The site on the flagellar protein FliT poses a problem of mixed chemistry: its helices present leucines among polar side chains and charges of both signs. A binder, here a nanobody, has to cover the hydrophobic surface while accommodating the charges around it.

Target sequence: MKTSPDAVQDQISGCLKALDGLNRCIRGRNWAKLGERDRALNSAMNQLQISVEKLPNLDDNLISQLQSLNLQFRRTQRKLSSLIRAAESDIASLEKGMRKVAMIREALDG

Starting nanobody: DVQLQESGGGLVQAGGSLRLSCAASGSISSLDSMGWWRQAPGKEREFVARIYPGNLIDLADSVKGRFTISIDSAENTLALQMNRLKPEDTAVYYCFADDDDDYWGQGTQVTVSS

Predicted starting complex, target first:
């Protein structure tokens, strides 16, 4: 069980790599990988939080890095939420169009 | 829309140093991040370094301790200081930035001779 400042720095790097993976997945509309990448990011962030809570002292530089990381995490979560909402809107529009096609086919057959 | 232009590449002896620059059109303060990727002949493009707001920096393991990334907001430029260069660092280096979109530079060649 590692709870040193160096171990926390390594975990921050891991969080940044997970963050980049999810951001690229969001931008690329990679629906197949979104869940996996979101879970990887949340797991990395949770492990970091546990390690930080065990440190006896936090210097100002580490505090600043953690604050910036949290800001980046929130930005990515907002992008993910926005992507999901846009997809839900697209699905609703498609369903409306499908209903219109069904009505037209019935009218032509009748 | 952000446009990126790299400069500073060239030929350098192993153990030497180079400083790459990337000029950005428009404000860099609204970007999510900026960074550097590289591509050696016959290989896939690989991550080198990335900087986020608040001077939060991520470096590839292969360049830690040798490369430093920084932003000069007054000049609207991103820099990569490359020290103790190795032949394995030979590649085309691409400036990268993102917000809702990805932006890539044209690339600049770095060649490290043994």
């Amino acid at each position: 069980m590692k709870t040193s400042p160096d171990a926390v720095q390594d975990q921050i790097s891991g969080c940044l790599k997970a963050l980049d993976g999810l951001n690229r997945c969001i931008r690329g509309r990679n629906w197949a990988k979104l869940g996996e990448r979101d879970r990887a990011l949340n797991s990395a962030m949770n492990q970091l939080q546990i390690s930080v809570e065990k440190l006896p002292n936090l210097d100002d530089n580490l505090i600043s890095q953690l604050q910036s990381l949290n800001l980046q995490f929130r930005r990515t979560q907002r992008k993910l939420s926005s992507l999901i909402r846009a997809a839900e809107s697209d699905i609703a529009s498609l369903e409306k169009g499908m209903r219109k096609v069904a009505m037209i086919r019935e009218a032509l057959d009748g | 829309d952000v446009q990126l232009q790299e400069s500073g590449g060239g030929l350098v002896q192993a153990g030497g140093s180079l400083r790459l620059s990337c000029a950005a059109s428009g404000s860099i303060s609204s970007l999510d991040s900026m960074g550097w990727w590289r591509q050696a002949p016959g290989k896939e493009r690989e991550f080198v370094a990335r900087i986020y707001p608040g001077n939060l920096i991520d470096l590839a393991d292969s360049v830690k301790g040798r490369f430093t990334i920084s932003i000069d907001s007054a000049e609207n430029t991103l820099a990569l200081q490359m020290n103790r260069l190795k032949p394995e660092d030979t590649a085309v280096y691409y400036c990268f930035a993102d917000d809702d979109d990805d932006y890539w530079g044209q690339g600049t060649q770095v060649t490290v001779s043994s």

Numbering is sequential along each chain, not by an antibody scheme. All structures, and the effect of every edit, are inferred by computation rather than measured.

At the start, the binder's CDR2 loop lays Tyr52 and Leu56 against the target's Leu16, while its Arg50 and Asp58 pair with the target's Asp20 and Lys17. Each step edits the incumbent, the best design so far, which stays unless bettered.

## Step 1: Leu56

Predicted affinity after changing leucine 56 to phenylalanine turns out lower. In CDR2, leucine nestles against the target's Leu16, Ser68 and Leu69. The variant has no reliable pose, so a poor fit for the ring is only an inference.

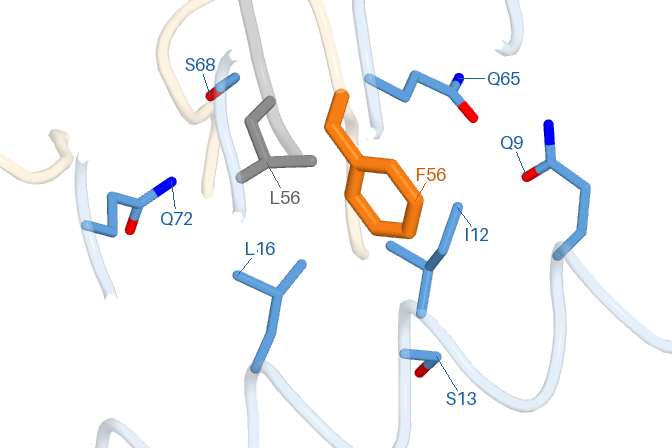
Leucine 56 to phenylalanine near the target's Leu16 and Ser68, with the old side chain gray, the new orange and target residues blue. Only one of the repeated predictions is pictured each time, with dashes for its possible hydrogen bonds; the text follows the consensus of the predictions, so the two can differ.

## Step 2: Asp32

Aspartate 32 to arginine, in CDR1, likely binds about as well as the incumbent in the model. The pose shifts, trading a salt bridge with the target's Lys79 for hydrogen bonds to Gln72 and Thr76. Repulsion from the target's nearby Arg75 may cancel the gain.

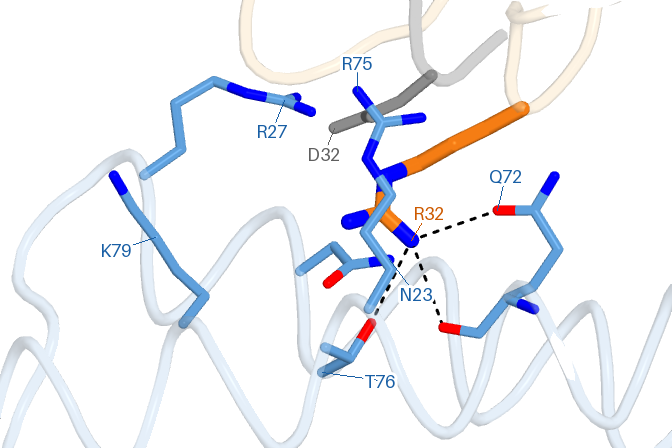
Aspartate 32 to arginine, with the target's Gln72, Arg75, Thr76 and Lys79.

## Step 3: Asp58

The computed effect of aspartate 58 to arginine, in CDR2, is positive. Aspartate pairs with the target's Lys17; arginine lies along Leu16 and Lys17 and pairs with Asp20 instead, plausibly using both its hydrocarbon stem and its charged tip. The binder's Tyr52 also gains a hydrogen bond to Asp20. The edit is kept.

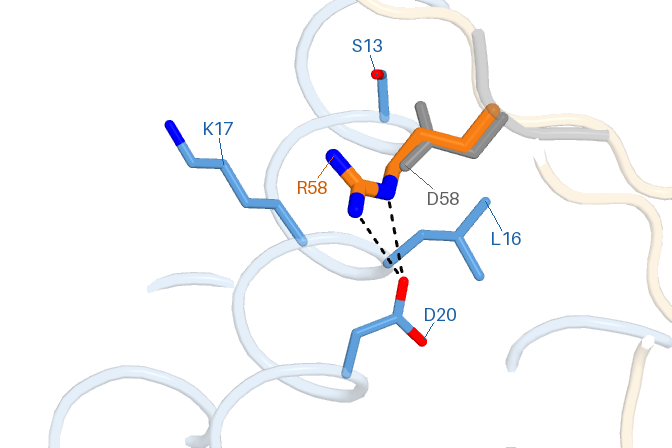
Aspartate 58 to arginine, with the target's Leu16, Lys17 and Asp20.

## Step 4: Asp102

With aspartate 102 to isoleucine, in CDR3, the binder's predicted hold is essentially unchanged. A salt bridge with the target's Arg27 becomes nonpolar contact with the same residue. That packing, with two backbone hydrogen bonds gained elsewhere, may offset the lost charge.

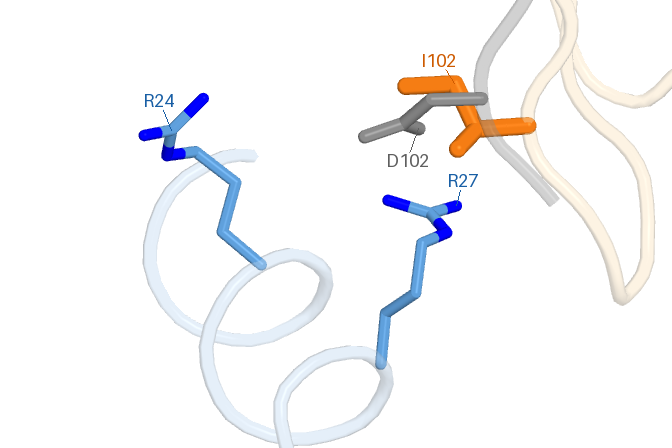
Aspartate 102 to isoleucine, with the target's Arg24 and Arg27.

## Step 5: Gly54

Modelled affinity following glycine 54 to serine is lower. This CDR2 glycine only grazes the target's Ser68, whereas serine hydrogen-bonds to it. The contacts do not explain the loss.

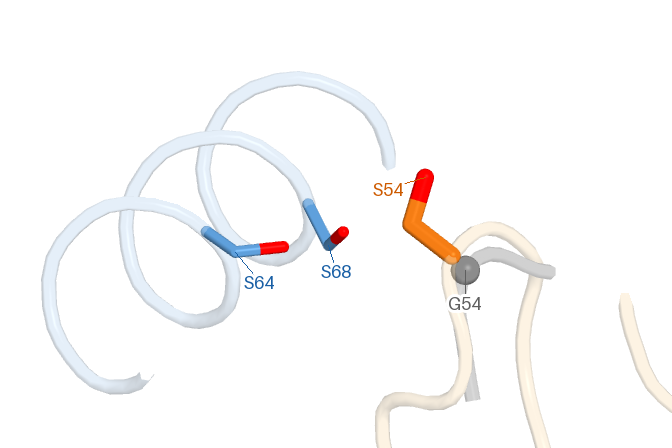
Glycine 54 to serine, with the target's Ser64 and Ser68.

## Step 6: Asp102

Aspartate 102 to glutamate is predicted to bind better than the incumbent. The salt bridge with the target's Arg27 survives, and the longer side chain also rests against that arginine. Glutamate appears to combine what aspartate and isoleucine offer separately, and is carried forward.

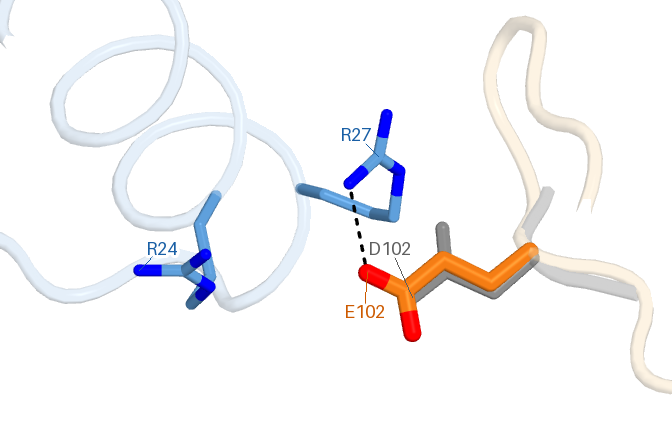
Aspartate 102 to glutamate, with the target's Arg24 and Arg27.

## Step 7: Arg58

The effect of arginine 58 to leucine on predicted binding is negative. Leucine covers the target's Ser13, Leu16 and Lys17 but cannot pair with Asp20, and the binder's Tyr52 loses its hydrogen bond there too. Hydrophobic contact seems a poor substitute beside this carboxylate.

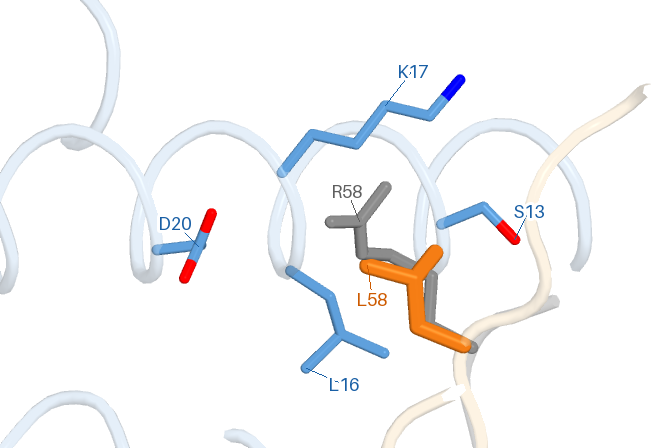
Arginine 58 to leucine, with the target's Ser13, Leu16, Lys17 and Asp20.

## Step 8: Asp32

With aspartate 32 to asparagine, the modelled hold tightens. Salt bridges to the target's Arg75 and Lys79 give way to a hydrogen bond with Gln72 and packing against Arg75. The pose shifts: the binder's Asp98 switches from Arg27 to Arg75, and its Pro53 and Asn55 gain backbone hydrogen bonds with Ser68 and Gln65. The neutral amide may permit this better seating, and it stays.

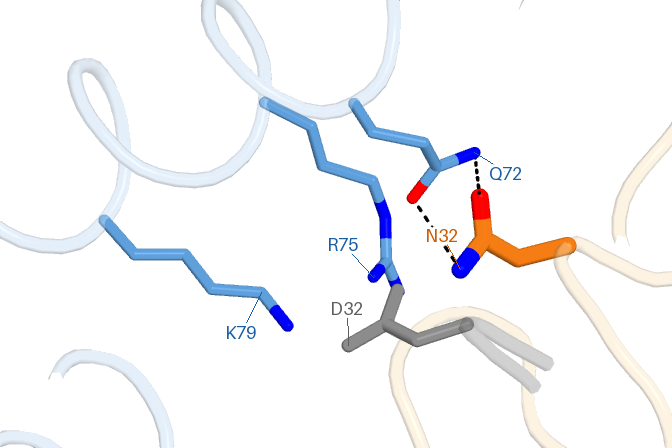
Aspartate 32 to asparagine, with the target's Gln72, Arg75 and Lys79.

## Step 9: Arg58

Computed affinity following arginine 58 to serine is about the same. Serine touches only the target's Leu16, and the binder's salt bridges from positions 50 and 58 to Asp20 both disappear. A new one between the binder's Asp61 and the target's Lys17 may compensate.

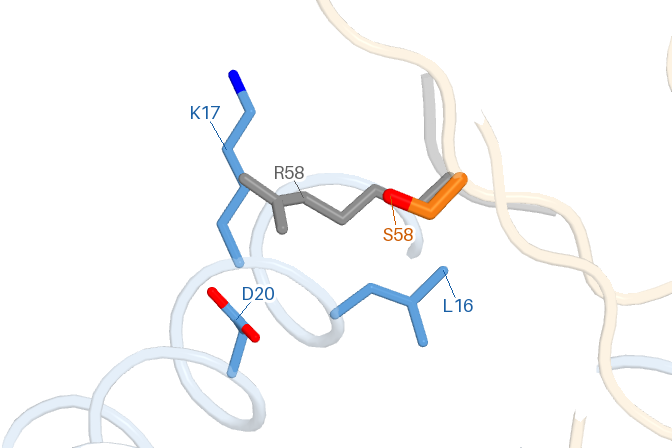
Arginine 58 to serine, with the target's Leu16, Lys17 and Asp20.

## Step 10: Tyr52

Tyrosine 52 to serine is expected to bind far worse than the incumbent. The ring spans the target's Leu16 and Gln72, and without it no dependable pose emerges. Serine is presumably too small to cover that surface.

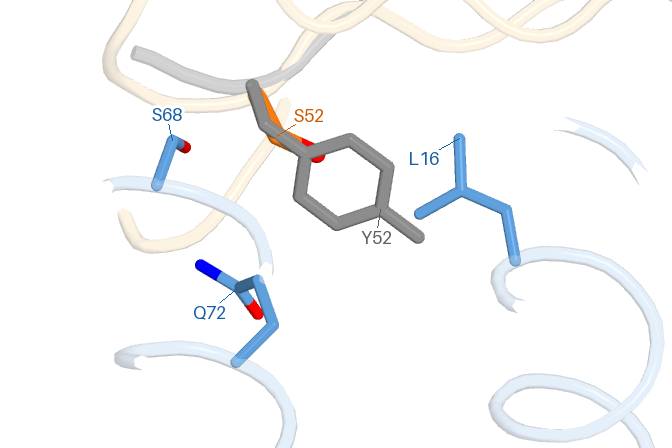
Tyrosine 52 to serine, overlaid on the earlier pose, with the target's Leu16, Ser68 and Gln72.

## Step 11: Arg50

The predicted effect of arginine 50 to leucine, in CDR2, is strongly negative. A salt bridge with the target's Asp20 dwindles to a glancing touch. The pose shifts, and the binder loses Asn32's hydrogen bond to Gln72 and Asp98's pairing with Arg75, suggesting that arginine helps position the wider interface.

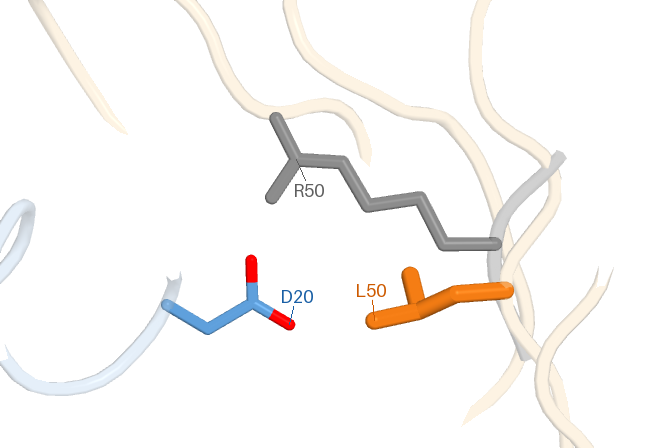
Arginine 50 to leucine, with the target's Asp20.

## Step 12: Leu56

With leucine 56 to threonine, the computed hold loosens sharply. Leucine now sits among the target's Leu16, Gln65, Ser68 and Leu69, and the variant cannot be placed with confidence. Threonine is probably too short and polar for this niche.

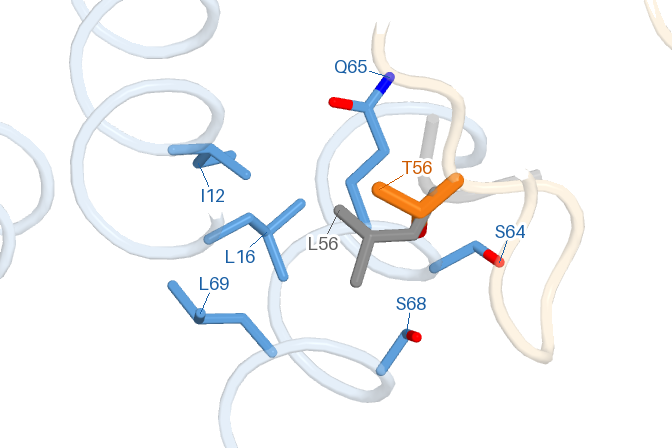
Leucine 56 to threonine, with the target's Leu16, Gln65, Ser68 and Leu69.

## Step 13: Leu56

Predicted affinity following leucine 56 to proline is far lower. Again no trustworthy pose replaces leucine's packing. Proline may distort the loop, but together with phenylalanine and threonine it suggests that leucine's particular size and shape matter.

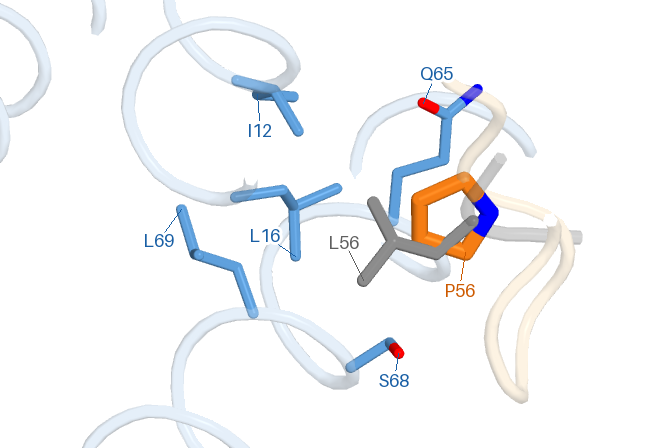
Leucine 56 to proline, with the target's Leu16, Gln65, Ser68 and Leu69.

## Step 14: Ile57

Isoleucine 57 to tryptophan, in CDR2, is modelled to bind better than the incumbent. Isoleucine just brushes the target's Leu16, and tryptophan only skims Gln9, Leu16 and Gln65. The benefit may be indirect, since the binder's Gly54 gains a backbone hydrogen bond with Ser64, its Asn55 a hydrogen bond with Asn61, and its Arg58 contact with Ser13. Tryptophan joins the incumbent.

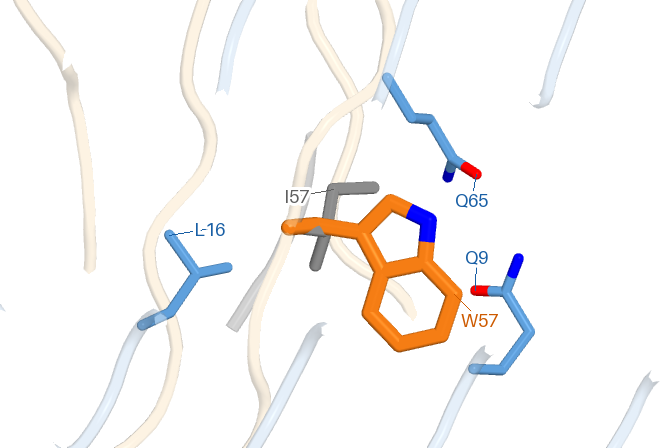
Isoleucine 57 to tryptophan, with the target's Gln9, Leu16 and Gln65.

## Step 15: Arg58

The effect of arginine 58 to tyrosine on computed binding is roughly neutral. Tyrosine keeps the packing along the target's Ser13, Leu16 and Lys17 and replaces the Asp20 salt bridge with a hydrogen bond. The binder's Asp61 also pairs with Lys17. A positive charge at position 58 thus seems dispensable.

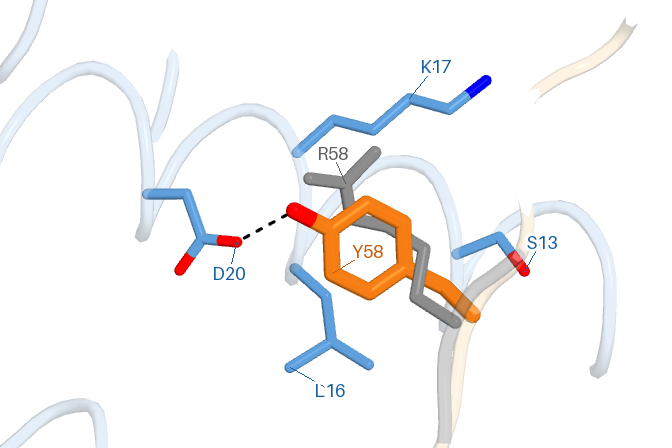
Arginine 58 to tyrosine, with the target's Ser13, Leu16, Lys17 and Asp20.

## Step 16: Arg58

With arginine 58 to glutamate, the predicted hold loosens. Only contact with the target's Leu16 remains. An acid probably sits badly near the target's Asp20, consistent with the earlier gain on replacing aspartate.

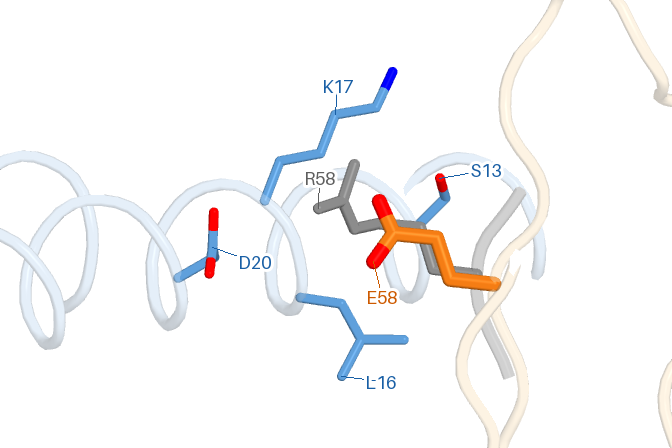
Arginine 58 to glutamate, with the target's Ser13, Leu16, Lys17 and Asp20.

## Step 17: Gly54

Modelled affinity following glycine 54 to leucine turns out far lower. Glycine's backbone hydrogen-bonds to the target's Ser64, while the variant yields no convincing pose. As serine also loses ground, this position may lack room for a side chain or need glycine's backbone freedom.

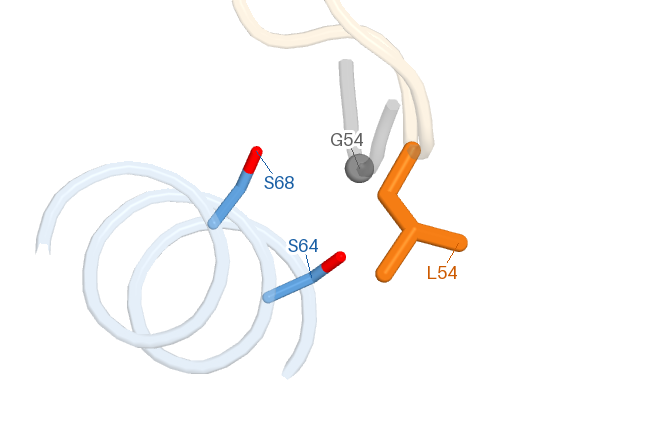
Glycine 54 to leucine, overlaid on the earlier pose, with the target's Ser64 and Ser68.

## The resulting design

The best design comes from step 14 and carries four edits: aspartate 32 to asparagine, isoleucine 57 to tryptophan, aspartate 58 to arginine and aspartate 102 to glutamate. It is predicted to bind far better than the start, with a confidently modelled interface.

Final nanobody: DVQLQESGGGLVQAGGSLRLSCAASGSISSLNSMGWWRQAPGKEREFVARIYPGNLWRLADSVKGRFTISIDSAENTLALQMNRLKPEDTAVYYCFADDDDEYWGQGTQVTVSS

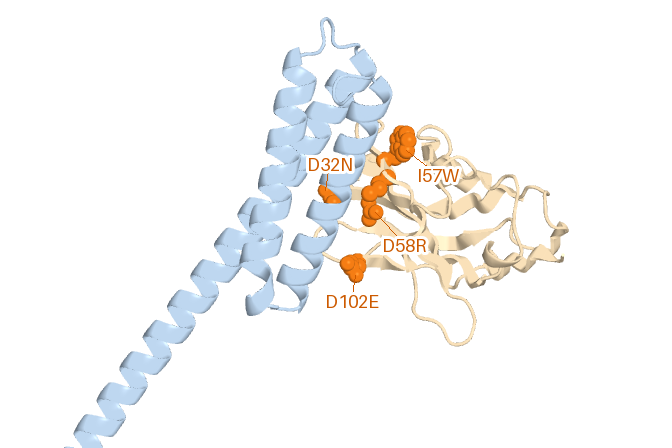
The whole final complex, with the target pale blue, the binder pale orange and the changed side chains as orange spheres.

## What this target wants

The predictions favor an interface centred on CDR2. The binder's Tyr52 and Leu56 cover the surface around the target's Leu16, Arg50 pairs with Asp20, and Gly54 lies close to Ser64. Avoid shrinking Tyr52, making position 50 hydrophobic, adding a side chain at 54, or replacing Leu56 with a ring or a short polar residue.

Binder position 58 is more tolerant: arginine, tyrosine and serine fare similarly, while acids and leucine do worse. Position 57 favors tryptophan over isoleucine despite little direct contact.

Around the target's arginines, the predictions favor glutamate at binder position 102 to both pack and pair with Arg27, and neutral asparagine at 32 beside Gln72 and Arg75, leaving the binder's Asp98 and Asp100 to meet Arg75's charge. An added hydrogen bond or salt bridge is no guarantee of better predicted binding; its value depends on how the rest of the binder settles.